The surface this nanobody covers is made of loops rich in serine, threonine and aromatic residues, bordered by helices that bring a tyrosine and several charged side chains within reach. It belongs to a Lactobacillaceae protein annotated as a twin-arginine translocation pathway signal. Every structure and outcome here is a computed prediction, and none comes from the bench.

Target sequence: MADEQNALVLYFSWSGNTKRAAQQVQRLSGADIEEIQPVVPYSSDYQAAGKRAEGEKDQAIHPEIRPLTSDLTAYDVIYVGFPTWWYQPPMIIHSLFEQNDFKGKRIIPFVTSASSSVTDSVPVLQQLATAAGAELEQGFTANKPRIIEKYFK

Starting nanobody: EVKLVESGGGLVQPGGSLRLSCAASGGSFRLRIMGWYRQTPGKQRDLVADIIYAGTANYGDSVKGRFTISRDNTKNTVYLQMNSLKPEDTAVYYCARLPWSSDTDRDSEYFYWGQGTQVTVSS

Predicted starting complex, target first:
């Protein structure tokens, strides 16, 4: 492929499943990688984190993220990785699109899910991508290494 | 600690209806996401439906429009109303408690299963 585009993996992970998936996406794509970090970290306690996540969803609270160290102007393709929280993207993903300029970028979501595919997150992601002037591409579920491998070959 | 007990399975004719119940006890997160899965021999368990504490539900494609999941939070009970049953719906149906975050599904100490109830739709 002579026309390779520069790519970045941006991901959010609470307990590690999505982080591992993001590292595999990086290895297979050759992309750079950065973790999305909230200014106020989520508790490692399952119930406390779940209650905060539910409250953010129900009250439309978009928690502030730390500035990215990656320069988005250097990339044409952005892989965006996250777990499914309460049937949708974690509200921090809204903050990612609001605090950064994704205009003109190709957005490829990869989503871990307990009971569903990336399609549960598509309505929210489409709204975010449209508002940002970005193109949402078909993403993939990232639950198993074999599924991730299939996407890249 | 979390216990899930299914009931209501049985033999039914095609086109018929059946209502499954799942009584839930235990658990520190108040059973916030509950679901029904089904399994035929030699296959993995497939999602039928799930429902959060507030009542929002999701359905598998093959059952949309025919099945309805509901919950009674005062009784800690989840129901699956199955209408217009087909022979393809024959399976063991499992009640499940699902984690709120998929980031933990590999280490799913928060994914709990009942013992299952057989539903048979005779053709």
């Amino acid at each position: 492929m002579a026309d390779e585009q520069n790519a970045l993996v941006l991901y959010f992970s609470w307990s590690g499943n999505t982080k591992r998936a993001a590292q595999q996406v990086q290895r297979l794509s050759g992309a750079d990688i950065e973790e999305i970090q909230p200014v106020v970290p989520y508790s490692s306690d399952y119930q406390a984190a779940g209650k905060r996540a539910e409250g953010e969803k129900d009250q439309a609270i978009h928690p502030e993220i730390r500035p990215l160290t990656s320069d988005l102007t250097a990339y044409d393709v952005i892989y965006v990785g996250f777990p499914t929280w309460w049937y949708q993207p974690p509200m921090i993903i809204h903050s990612l699109f609001e605090q950064n300029d994704f205009k003109g970028k190709r957005i490829i979501p990869f989503v871990t899910s307990a009971s569903s595919s990336v399609t549960d997150s598509v309505p929210v992601l489409q709204q975010l991508a449209t508002a940002a002037g970005a193109e949402l591409e078909q993403g993939f579920t990232a639950n198993k290494p074999r599924i991730i491998e299939k996407y890249f070959k | 600690e979390v216990k899930l007990v299914e009931s209501g399975g049985g033999l039914v004719q095609p086109g018929g209806s059946l209502r499954l119940s799942c009584a839930a006890s235990g658990g520190s997160f108040r059973l916030r996401i509950m679901g029904w899965y089904r399994q035929t021999p030699g296959k993995q368990r497939d999602l039928v439906a799930d429902i959060i504490y507030a009542g929002t539900a999701n359905y598998g494609d093959s059952v949309k429009g025919r099945f309805t999941i509901s919950r009674d939070n005062t009784k800690n009970t989840v129901y699956l109303q199955m209408n217009s049953l087909k022979p393809e719906d024959t399976a063991v149906y499992y009640c499940a408690r699902l984690p709120w975050s998929s980031d933990t599904d590999r280490d799913s100490e928060y994914f709990y299963w009942g013992q299952g109830t057989q539903v048979t739709v005779s053709s």

Numbering runs sequentially along each chain, with no antibody scheme. At the start, the binder's CDR3 lays W100 among the target's W14, Y46, W85 and W86, and runs S101, S102 and D103 along the neighbouring loops. CDR2 gathers around the target's Y87. Each round makes substitutions in the current lead, the best binder so far.

Round 1 tries S102R/R106K in CDR3. S102 hydrogen-bonds to the target's N17, T84 and T112 and rests against S113 and A114, while R106 has no consistent partner. With this pair, binding is expected to decrease relative to the starting design, which remains the lead. The variant cannot be placed reliably on the target. Arginine may be too bulky for the serine's niche, though the two substitutions are not tested separately.

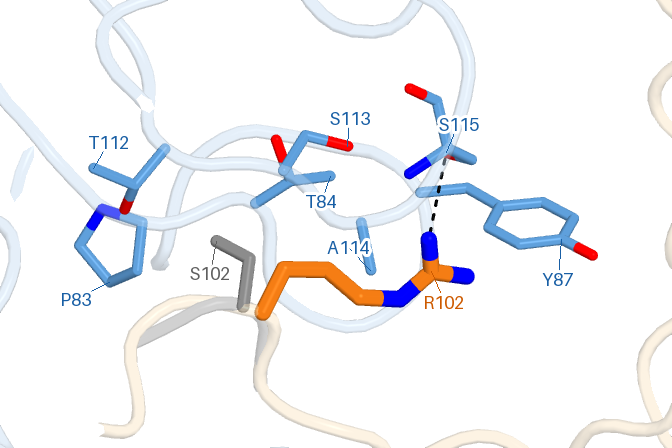
S102R near the target's T84, T112 and A114, with the old side chain gray, the new one orange and target residues blue. These views use one predicted model apiece and draw its polar contacts as dashes; some don't hold up in repeat predictions, and the text doesn't count them.

Round 2 makes I51L in CDR2, where the isoleucine hydrogen-bonds to the target's Y87 through its backbone. If this substitution were made, binding would probably be about the same, so the lead keeps I51. Leucine has no lasting contact, and the binder's L47 and D103 ease away from the target's S115 and S15, respectively. Those small losses appear tolerable.

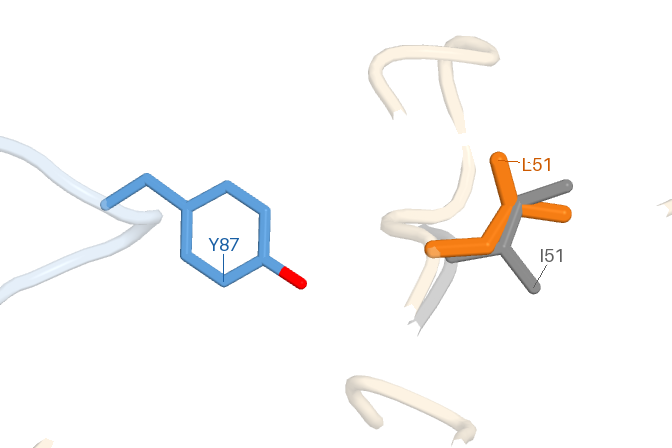
I51L beside the target's Y87.

Round 3 brings N58K to a CDR2 residue that leans on the target's Y87. The substitution is predicted to benefit binding, and the variant becomes the current lead. Lysine keeps the Y87 contact and adds a salt bridge to the target's D120, while the binder's R32 gains a hydrogen bond to Y46 on the target. Lysine probably suits the spot because its hydrocarbon stem can lie along the ring while its charged tip reaches the acid.

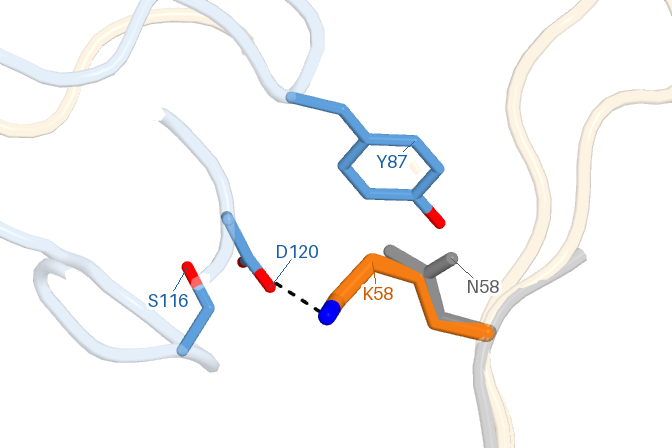
N58K with the target's Y87, S116 and D120.

Round 4 tests S102H, replacing the serine that bonds to the target's N17, T84 and T112. All told, this variant is predicted to bind more weakly than the current lead. No dependable bound structure emerges, but a rigid imidazole ring plausibly fits poorly where a small hydroxyl meets the target's backbone.

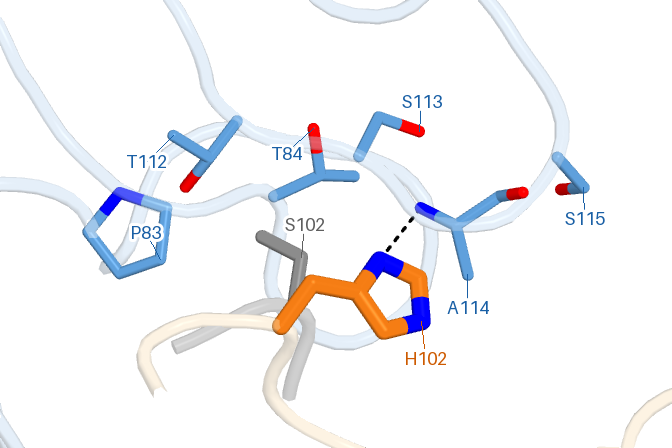
S102H near the target's T84, T112 and S113.

Round 5 combines S28R/D103T. S28 in CDR1 only grazes the target's Q47, whereas D103 hydrogen-bonds to the target's S13 and T18 and to the backbone from W14 through T18. Binding is expected to fall sharply relative to the current lead, and the variant's position on the target is uncertain. D103T is the likelier cause, since a carboxylate suits a loop of backbone NH groups far better than a short, neutral threonine does. A contribution from S28R cannot be excluded.

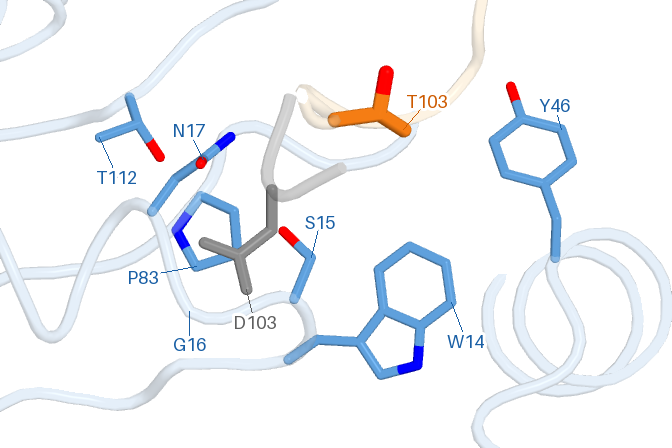
D103T beside the target's W14, S15, G16 and N17.

Round 6 makes S101Q. This serine sits against the target's W14 and W85 and hydrogen-bonds to the latter. With glutamine there, predicted binding would be severely compromised. The modelled complex is too uncertain to show new contacts, but the space beside the tryptophans may not admit a longer side chain.

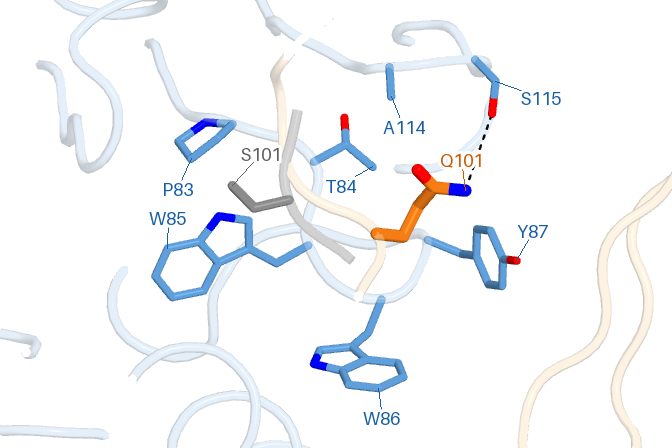
S101Q near the target's T84, W85 and W86.

Round 7 tries Y110I in CDR3. Y110 touches the target's Y46 in the starting design but has no persistent contact in the current lead. The substitution is predicted to be detrimental to binding. Isoleucine finds no partner either, although the binder's E109 now meets Y46. The contacts do not explain the decline.

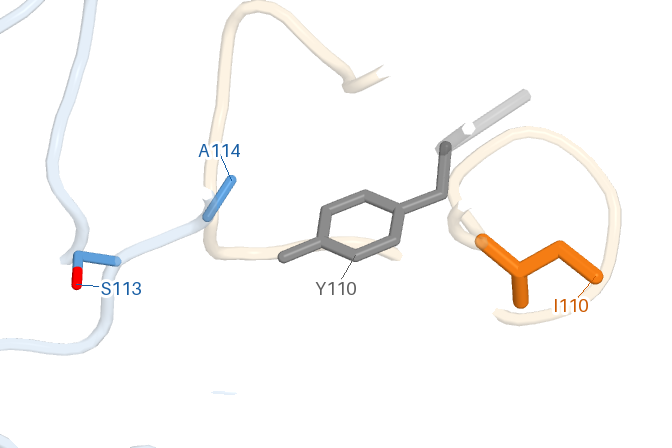
Y110I with the target's S113 and A114.

Round 8 introduces S102W at the serine tucked against the target's T112, S113 and A114. Overall, the variant is predicted to bind far more weakly than the current lead. It has no trustworthy binding arrangement, and the natural inference is that an indole cannot fit without pushing CDR3 out of place.

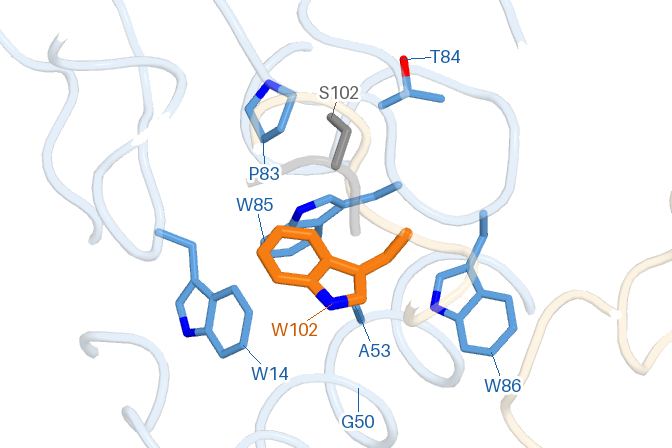
S102W, laid onto the earlier design's pose, with the target's W14, T84, W85 and W86.

Round 9 reverses a CDR2 charge with D50K. The aspartate lies against the target's Y87 and hydrogen-bonds to both Y87 and S115. Once lysine takes its place, binding is expected to drop steeply. The new contacts cannot be read with confidence. Lysine is longer and its charged side chain cannot accept hydrogen bonds, so it probably makes a poor partner for those hydroxyls.

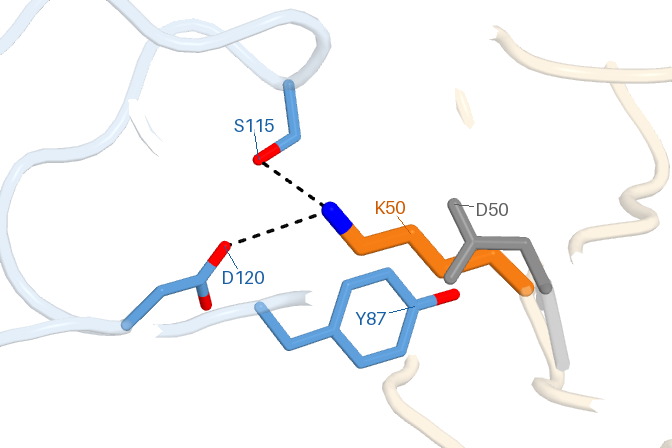
D50K with the target's Y87, S115 and D120.

Round 10 tests S102D, again at the serine bonded to the target's N17, T84 and T112. Predicted binding would be essentially untouched, and the lead keeps serine. Aspartate gives up those bonds but stays against the target's S113 and A114 and hydrogen-bonds to the A114 backbone. A compact polar residue can apparently find another way to satisfy this niche.

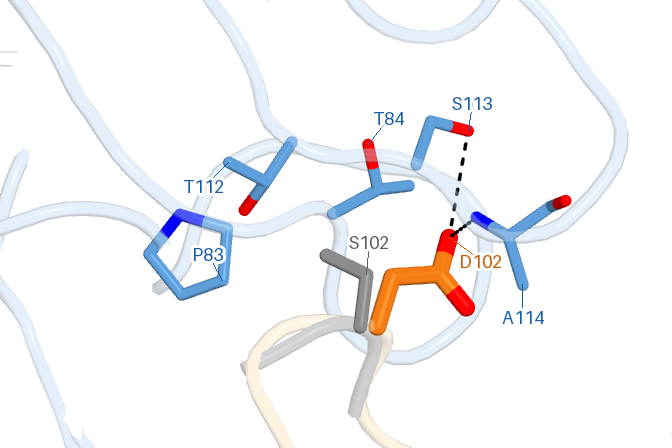
S102D near the target's T112, S113 and A114.

Round 11 makes I52V, at a CDR2 residue resting on the target's Y87. The substitution is predicted to harm binding relative to the current lead. The variant does not settle into a clear position on the target. Valine is one carbon smaller and may cover the tyrosine ring less well.

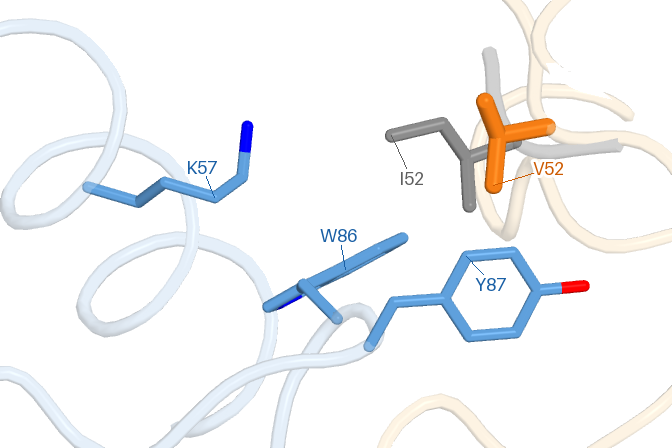
I52V with the target's K57, W86 and Y87.

Round 12 pairs K58F/W100M. K58 touches the target's Y87 and forms the salt bridge to D120. W100 nestles among the target's W14, W85 and W86 and the helix residues Y46, A49, G50 and A53. Taken together, the substitutions give a variant predicted to bind much more weakly, with no reliable structure for the complex. Phenylalanine cannot make a salt bridge and methionine lacks the indole's broad face, so either or both could be responsible.

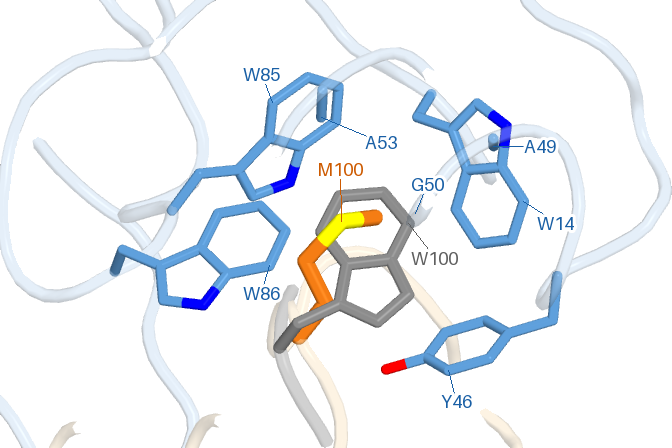
W100M among the target's W14, Y46, W85 and W86.

Round 13 tries T104Y in CDR3, where threonine reaches the target only through a backbone hydrogen bond to S15. Binding is expected to increase greatly, and this variant, still carrying N58K, becomes the current lead. The tyrosine lies against the target's W14, S15 and Y46. The binder also gains hydrogen bonds from L31, D103 and R106 to the target's Y46, S15 and S113, respectively. The ring probably covers an aromatic patch that threonine cannot reach, and may steady the surrounding loop.

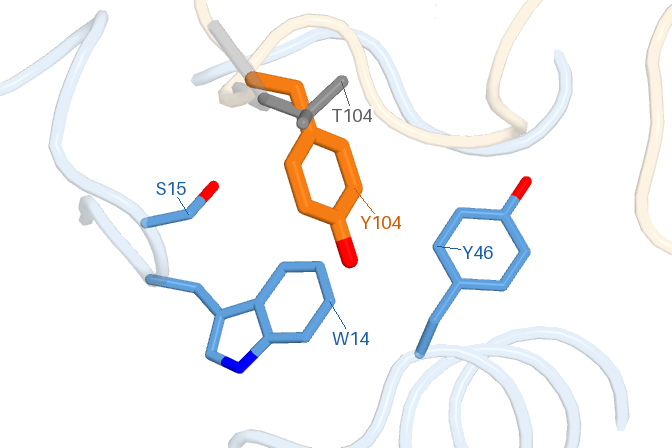
T104Y with the target's W14, S15 and Y46.

Round 14 moves to CDR1 with L31F/R32F. L31 touches the target's Q47, G50 and W86 and bonds to Y46 through its backbone, while R32 lies along Y46 and hydrogen-bonds to it. The pair is predicted to be highly beneficial for binding, and both substitutions join the current lead. F31 keeps the leucine's contacts and extends to the target's K51. F32 stays against Y46 without the hydrogen bond, and the binder's W100 gains a bond to that tyrosine's backbone. Broad rings seem to suit this helix face, although neither substitution can be credited alone.

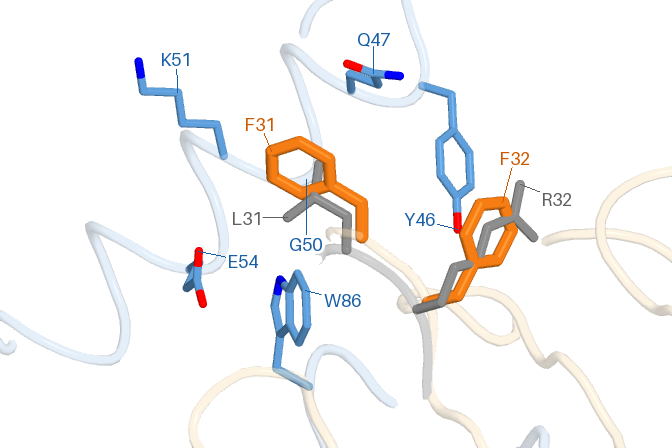
L31F/R32F with the target's Y46, Q47, G50, K51 and W86.

Round 15 makes S102L at the serine that still bonds to the target's N17, T84 and T112. With leucine in place, binding would probably be compromised relative to the current lead, according to the prediction. L102 touches the target's T84, S113 and A114, and its backbone bonds to T84 and T112, but the side-chain hydrogen bonds and the N17 link are gone. The binder's D50 also loses its bond to the target's S115, and its F111 leaves A114. Unlike aspartate, leucine offers no polar replacement, which may explain the difference.

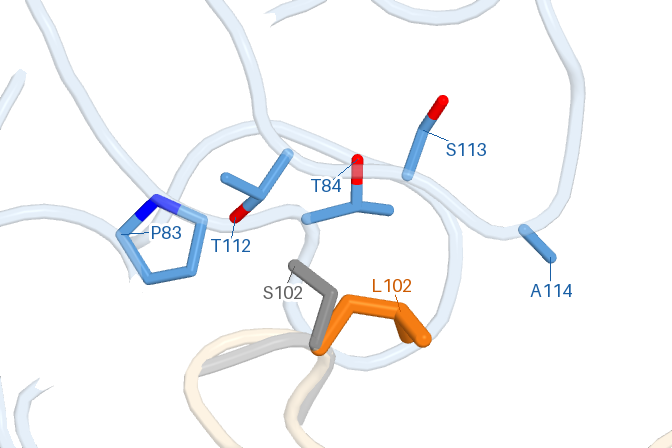
S102L near the target's T84, T112, S113 and A114.

Round 16 tests I51Y, at the isoleucine whose backbone bonds to the target's Y87. On balance, the variant is predicted to bind more weakly. Y51 makes no stable contact, the binder's D50 loses its backbone bond to Y87, and its T56 and S102 slip from the target's Y87 and T112, respectively. New contacts run from the binder's Y37 to the target's S115 and from its Y53 to the target's K57 and W86. Since leucine loses the same bond at position 51 with no evident penalty, the wider rearrangement is the likelier cause.

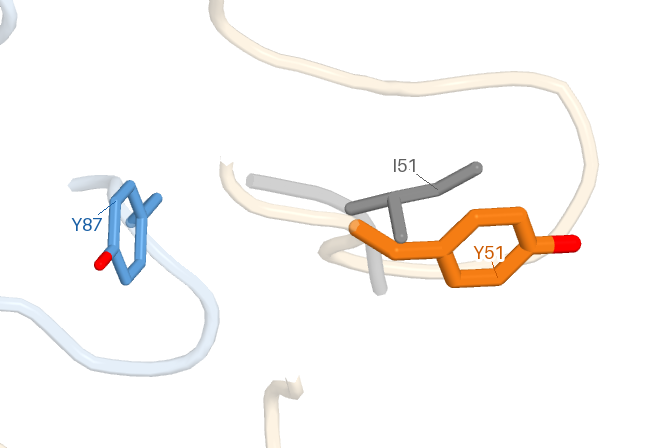
I51Y beside the target's Y87.

Round 17 combines R30Y/D103N. R30 in CDR1 forms a salt bridge with the target's E54, and D103 hydrogen-bonds along the target's stretch from S13 to T18. Binding is expected to decrease greatly relative to the current lead. Y30 holds E54 through a hydrogen bond instead. N103 bonds to the target's S15 and W85 and, through its own backbone, N17, but the network with the loop's backbone disappears. The binder's S101, S102 and Y104 lose contacts too. Losing the carboxylate is a plausible cause, as in round 5, though the missing salt bridge may also matter.

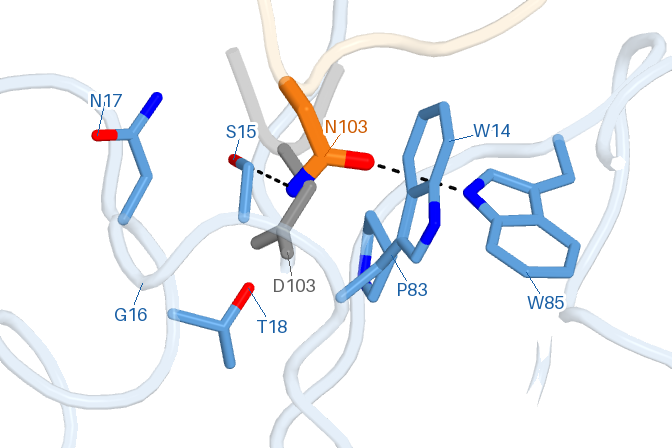
D103N with the target's W14 through T18, P83 and W85.

The best design overall is the round 14 variant, which carries L31F/R32F/N58K/T104Y. Its interface is modelled with confidence, and it is predicted to bind far better than the start.

Final nanobody: EVKLVESGGGLVQPGGSLRLSCAASGGSFRFFIMGWYRQTPGKQRDLVADIIYAGTAKYGDSVKGRFTISRDNTKNTVYLQMNSLKPEDTAVYYCARLPWSSDYDRDSEYFYWGQGTQVTVSS

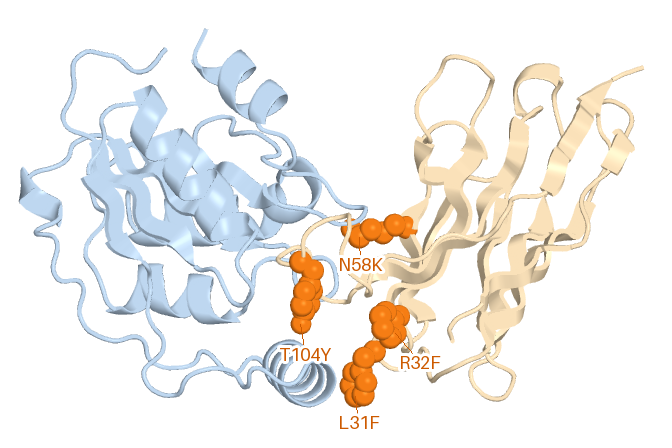
The whole final complex, with the target pale blue, the binder pale orange and the side chains that differ from the start as orange spheres.

For this target, the predictions favor a binder with compact polar residues at the centre of CDR3 and aromatic residues on either side. That means serine at 101, serine or aspartate at 102, and aspartate at 103 facing the target's backbone from W14 to T18. W100 and Y104 flank them and, along with F31 and F32 from CDR1, cover the surface around the target's Y46. The evidence for positions 31, 32, 100 and 103 comes from contacts and paired substitutions, so their individual shares are less certain.

In CDR2, the predictions favor surrounding the target's Y87 with aspartate at 50, isoleucine or leucine at 51, isoleucine at 52, and a lysine at 58 that reaches the target's D120. They argue against bulky or nonpolar side chains at 102, glutamine at 101, lysine at 50, tyrosine at 51, valine at 52 and isoleucine at 110, and probably against giving up the indole at 100 or the negative charge at 103.